Target, a SirA family protein from Bacillota: MEAVVDARGLMCPEPVLLTRRELQRLKKGKVRVIVDAAAARDNVTRLAQHEGWRVSVREEGNTWLLILEKD

Starting design, an 80-residue minibinder: SRRESLERIPEELREIAEEFLEENGYDEGEADFEDSNFMHNFLEYMAKKGKTTEEAAKAIRKFYGEEMVERLVEVFEIFQ

Predicted starting complex, target first:
């Protein structure tokens, strides 16, 4: 099960709340989150880890792709 | 950013706010609870320390209007 959350241009706390909604909907699988602020990257990372999801991050300029996975 | 936002924290939450600043290496003059990312981090800390939703909401209301209070309470509840 996969989903994409495009949170670019969104202010705290929206990236976290949108991501949490998808993590809870899917329960497990793969979620890709796109953010354009370092604070959003960090906040979404901590949220995902708290919910039991593994996080890997790819950085490109001012944009980060967070890959969230849970078996 | 020039204002000392720690003094605006409810008195009963002042000690936990000071603990949060110390654990994260902030001076009291560096506290910026008006910044929503800063407040997010404080709320996460409060949740981990077992504060209630009412206590979190009280702190948020010192800095934000009702719509944002709802949103930031949701953040707090994630980490409870």
């Amino acid at each position: 099960m996969e989903a994409v959350v495009d949170a670019r241009g969104l202010m705290c706390p929206e990236p976290v709340l949108l991501t949490r909604r998808e993590l809870q909907r899917l329960k497990k699988g793969k979620v890709r989150v796109i953010v354009d602020a370092a604070a959003a990257r960090d906040n979404v990372t901590r949220l995902a880890q708290h919910e039991g999801w593994r996080v890997s991050v790819r950085e490109e300029g001012n944009t980060w792709l967070l890959i969230l996975e849970k078996d | 950013s020039r204002r000392e936002s720690l003094e605006r924290i409810p008195e009963e939450l002042r000690e936990i706010a000071e603990e949060f600043l110390e654990e994260n290496g902030y001076d009291e003059g560096e506290a910026d609870f008006e910044d929503s990312n800063f407040m997010h981090n404080f709320l996460e800390y409060m949740a981990k320390k077992g504060k209630t939703t009412e206590e979190a909401a009280k702190a948020i209301r010192k800095f934000y209007g009702e719509e944002m209070v709802e949103r930031l309470v949701e953040v707090f509840e994630i980490f409870q």

The site on the target comprised loop residues Cys12 and Pro13 and a helical surface formed by Glu14, Val16, Leu17, Arg20, Ala39, Asn43, Arg46, Leu47, His50 and Glu51. Helix 3 of the binder faced target Cys12, Val16, Ala39, Asn43 and Arg46, while helix 5 lay along target Pro13, Glu14, Leu17, Arg20, Leu47 and His50. All structures and binding outcomes here were predicted computationally, and none was measured in an experiment. Each variant was made from, and compared with, the current lead, initially the starting design.

The mutation V75I enlarged a helix 5 side chain that rested against target Pro13 and Leu17. It was predicted to be deleterious. Ile75 kept both contacts and also reached target Val16, so the contacts did not explain the decline, although the extra carbon may have crowded a close fit.

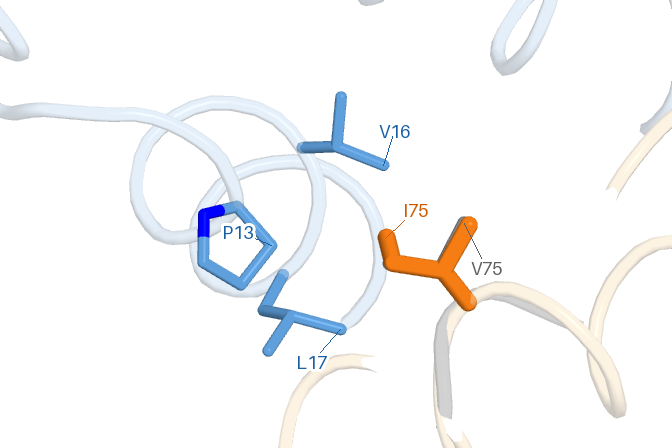
V75I with target Pro13, Val16 and Leu17; in close-ups, the old side chain is gray, the new one orange and target residues blue. Here and below, any dashes link polar atoms that lie close in one sampled model; the text goes by what most predictions agree on, which may be fewer bonds.

In helix 3, E44Q replaced a glutamate that formed a salt bridge with target Arg46. The change was predicted to diminish binding sharply. Gln44 only grazed the arginine, and binder Asn37 lost contact with target Cys12. The amide probably gave up the charge attraction without supplying useful packing in return.

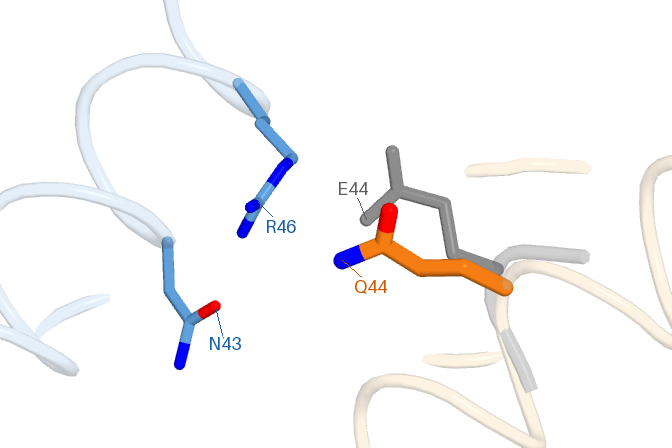
E44Q with target Asn43 and Arg46.

M68L/R71I altered two binder residues that touched target Pro13, with Arg71 also lying against target Leu17 and pairing with Glu14. This variant was expected to hurt binding badly, and it could not be placed reliably on the target. Loss of the salt bridge was a plausible cause, but the effects of the two mutations could not be separated.

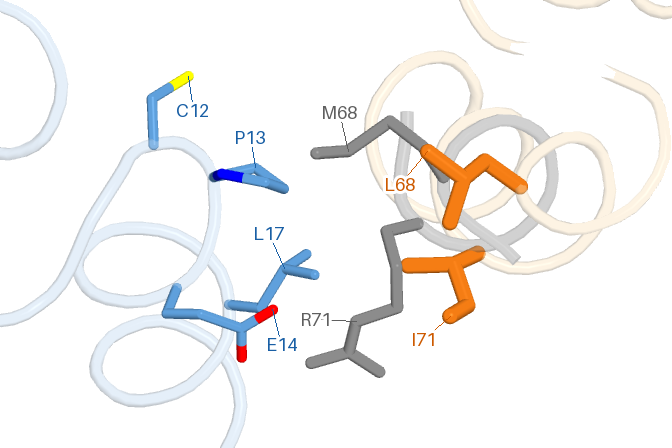
M68L/R71I laid onto the earlier design's pose, with target Cys12, Pro13, Glu14 and Leu17.

Near the binder's C terminus, I78M/F79Q changed two neighbors of target Leu47. Ile78 also touched target Arg20 and made a backbone hydrogen bond to His50, against which Phe79 packed. The pair was predicted to be strongly deleterious. No dependable bound arrangement emerged, perhaps because a flexible methionine and a polar glutamine together covered this patch poorly.

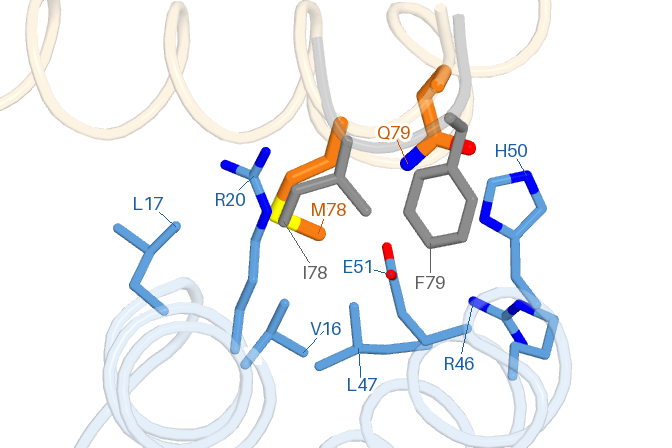
I78M/F79Q with target Arg20, Leu47, His50 and nearby residues.

H40E put an acid in place of the binder histidine that sat against target Val16 and Asn43. It was predicted to diminish binding. Glu40 kept Asn43 but exchanged Val16 for target Cys12. Binder Ser36 lost its hydrogen bond to the Cys12 backbone, binder Asn37 lost its packing on that residue, and binder Met68 parted from target Pro13. These losses may have outweighed the new contact.

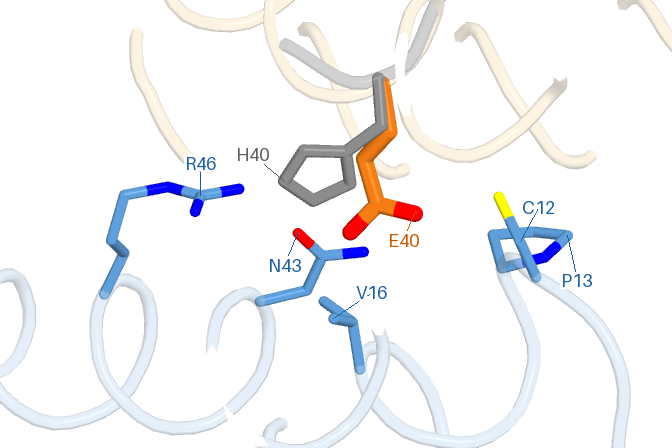
H40E with target Cys12, Pro13, Val16, Asn43 and Arg46.

Binder Asn37 touched target Cys12 and Ala39 and hydrogen-bonded to Asn43. Making it aromatic, in N37F, was expected to hurt considerably. Phe37 retained only the Ala39 contact, and the hydrogen bond from binder Ser36 also disappeared. The position appeared to suit a small polar group better than a bulky ring unable to pair with the target's amide.

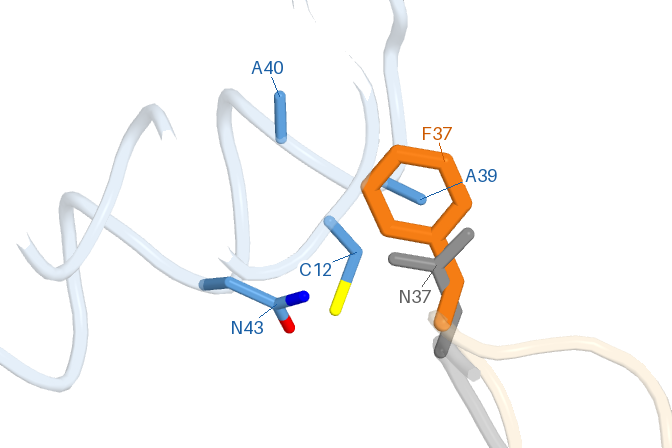
N37F with target Cys12, Ala39, Ala40 and Asn43.

V75F/I78F introduced two rings into helix 5, where Val75 had met target Pro13 and Leu17, and Ile78 had met target Arg20, Leu47 and His50. The combination was predicted to diminish binding greatly, and its position on the target was uncertain. The added bulk may have kept the helix from seating, though neither ring could be blamed individually.

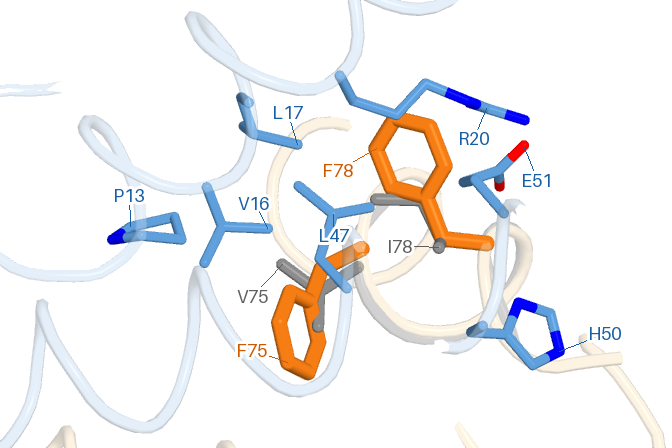
V75F/I78F laid onto the earlier design's pose, with target Pro13, Leu17, Arg20, Leu47 and their neighbors.

With E44I, the binder's salt-bridge partner for target Arg46 became a branched hydrophobic residue. The mutation was predicted to be neutral and was not kept. Ile44 packed against Arg46, as binder Phe79 now did too, while binder His40 gained contact with target Cys12 and binder Ser36 lost its hydrogen bond. Nonpolar packing on the arginine apparently made up for the missing charge in a way that glutamine had not.

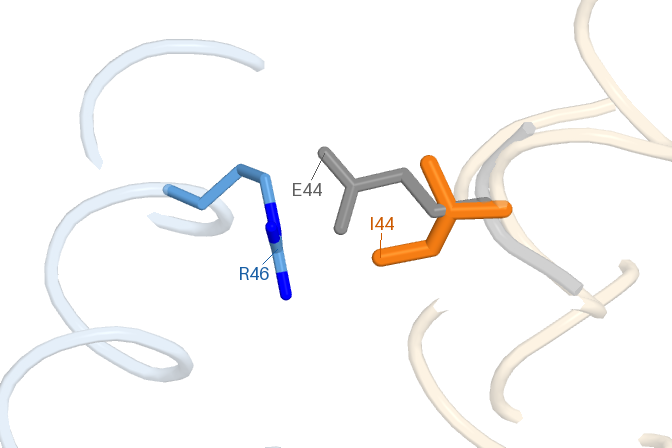
E44I with target Arg46.

L72Y enlarged the binder leucine that lay on target Pro13. It was predicted to be highly deleterious. Tyr72 touched both Pro13 and Cys12 of the target, and binder His40 also reached Pro13. However, binder Ser36 and Asn37 lost their hydrogen bonds to the target, and Asn37 left Cys12. The ring probably gained its contact by disturbing the fit of helix 3.

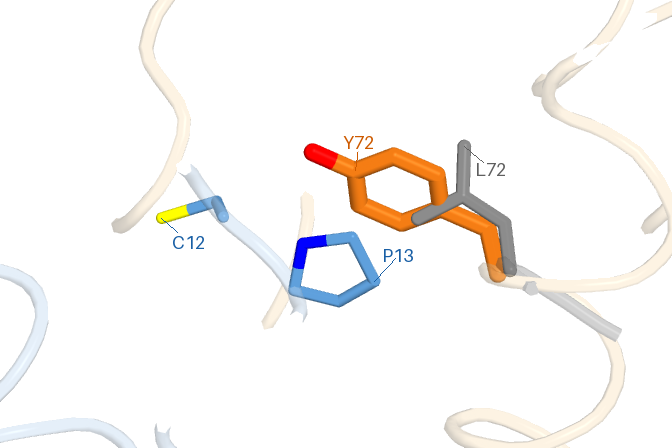
L72Y with target Cys12 and Pro13.

M68F/L72D replaced two hydrophobic binder contacts of target Pro13 with a ring and an acid. The variant was expected to hurt binding severely and yielded no trustworthy model of the complex. Burying a carboxylate against proline would likely be costly, although Phe68 may also have contributed.

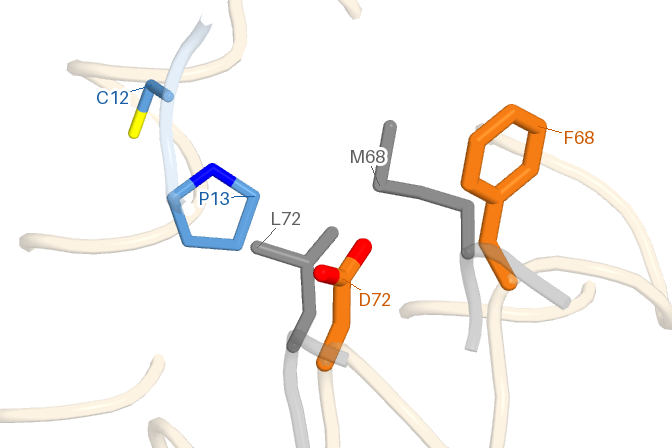
M68F/L72D with target Cys12 and Pro13.

L72A trimmed the same leucine, a partner of target Pro13, to a methyl group. This was predicted to diminish binding markedly, leaving the binder without a well-defined placement. Together with the tyrosine result, it suggested that position 72 needed enough hydrophobic bulk to cover Pro13, but not so much as to displace its neighbors.

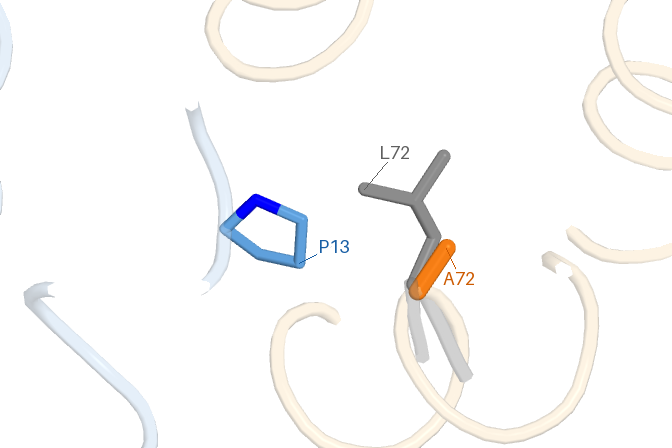
L72A with target Pro13.

S36P/H40E combined two mutations in helix 3. Ser36 had touched target Cys12 and hydrogen-bonded to its backbone, and His40 had rested on target Val16 and Asn43. The variant was predicted to be beneficial and became the current lead. Pro36 packed against Cys12, and Glu40 against Cys12 and Asn43. The serine's hydrogen bond was gone, as were a hydrogen bond from binder Asn41 to target Arg46 and the contact of binder Met68 with target Pro13. Since H40E alone had been unfavorable, proline made the difference in this background, possibly by stiffening the helix near its start and offering Cys12 a nonpolar surface. S36P was not examined on its own.

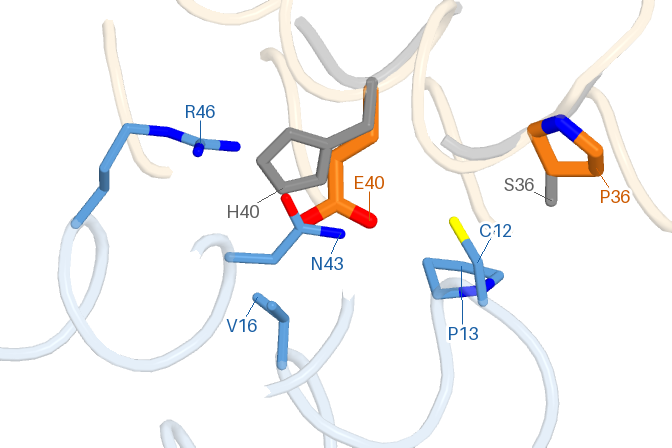
S36P/H40E with target Cys12, Pro13, Val16, Asn43 and Arg46.

On this new background, E44K reversed the charge of the binder residue paired with target Arg46. It was predicted to be severely deleterious, and no reliable binding mode was found. The likely reason was that lysine turned an attraction to the arginine into a repulsion.

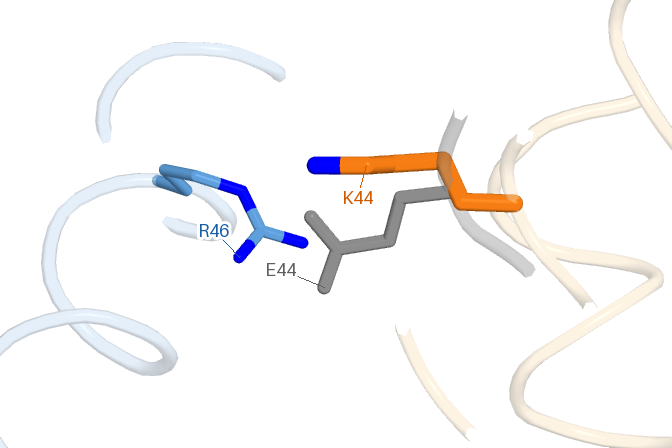
E44K with target Arg46.

In the current lead, binder Ile78 leaned on target Arg20. I78T, which made it smaller and more polar, was expected to hurt. Thr78 nevertheless kept that contact and added a hydrogen bond to Arg20, while binder Asn41 and Met68 regained their links to target Arg46 and Pro13, respectively. The contacts did not account for the result; the lost hydrophobic surface may have been worth more than the added hydrogen bonds.

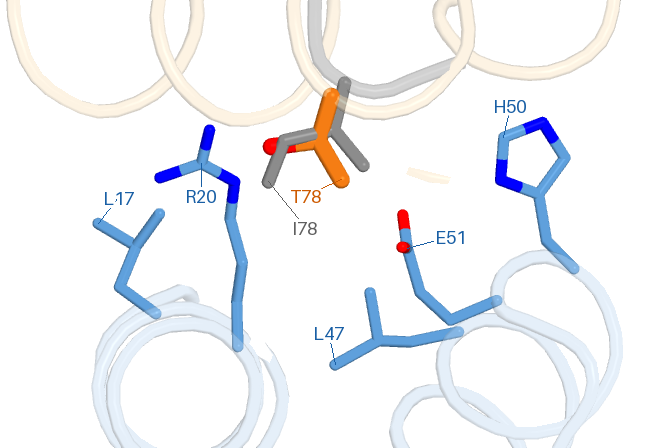
I78T with target Leu17, Arg20, Leu47, His50 and Glu51.

I78N placed an amide at the same binder position beside target Arg20. It was predicted to diminish binding steeply, and the bound geometry was uncertain. Asparagine lacks the branching next to the backbone and the methyl group that threonine shares with isoleucine, which could explain its larger penalty.

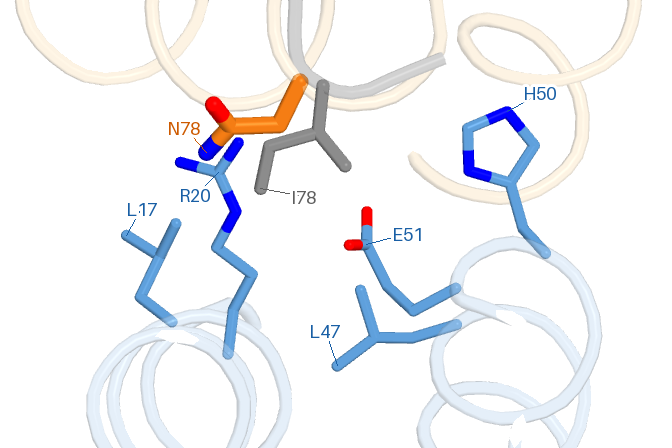
I78N laid onto the earlier design's pose, with target Leu17, Arg20, Leu47, His50 and Glu51.

E44V exchanged the binder glutamate that bridged to target Arg46 for a small branched hydrophobic residue. The mutation was predicted to boost binding and joined S36P/H40E in the current lead. Val44 packed against Arg46, binder Glu40 took over the salt bridge, and binder Asn41 recovered its hydrogen bond to the same arginine. The gain probably came from giving Arg46 both a nonpolar surface and a countercharge. E44I had been tried without Glu40, so these results did not establish that valine was inherently preferable to isoleucine.

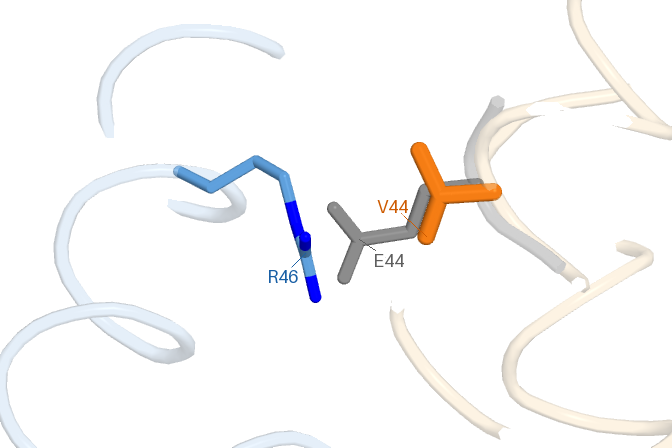
E44V with target Arg46.

R2P/E22R changed residues in binder helices 1 and 2, neither of which made lasting contact with the target. The pair was predicted to be neutral and was not carried forward. Pro2 and Arg22 likewise stayed out of the interface, consistent with the lack of effect.

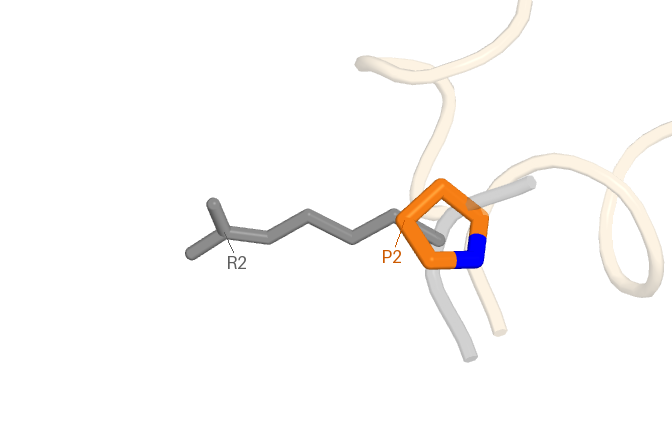
R2P, with no target residue close enough to be drawn.

The best design overall carried S36P/H40E/E44V. It was predicted to bind better than the starting design, and its interface was modelled with confidence.

Final design: SRRESLERIPEELREIAEEFLEENGYDEGEADFEDPNFMENFLVYMAKKGKTTEEAAKAIRKFYGEEMVERLVEVFEIFQ

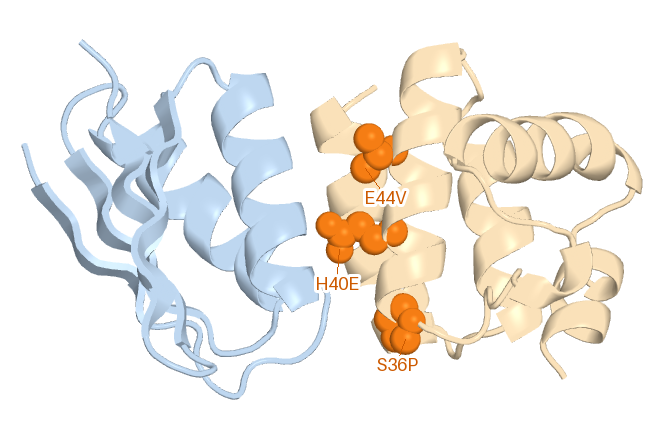
The whole final complex, with the target in pale blue, the binder in pale orange and the side chains changed by S36P/H40E/E44V as orange spheres.

On binder helix 3, the predictions favored proline at 36 against target Cys12 and a small amide, Asn37, hydrogen-bonded to target Asn43. Target Arg46 was best served by three binder residues acting together: an acid at 40, a hydrogen-bonding asparagine at 41 and a small hydrophobic side chain at 44. These preferences depended on context, since Glu40 was unfavorable when introduced alone. On helix 5, the predictions favored keeping the aliphatic Leu72 and Val75 over the target's Pro13 and Leu17 patch, and Ile78 against target Arg20 and Leu47. Binder Arg71, paired with target Glu14, and binder Phe79, against target Arg46, Leu47 and His50, also appeared worth keeping, although each was changed only alongside another residue. The predictions argued against aromatic rings at 37 or 72, alanine at 72, extra bulk at 75, polar side chains at 78, and glutamine or lysine at 44.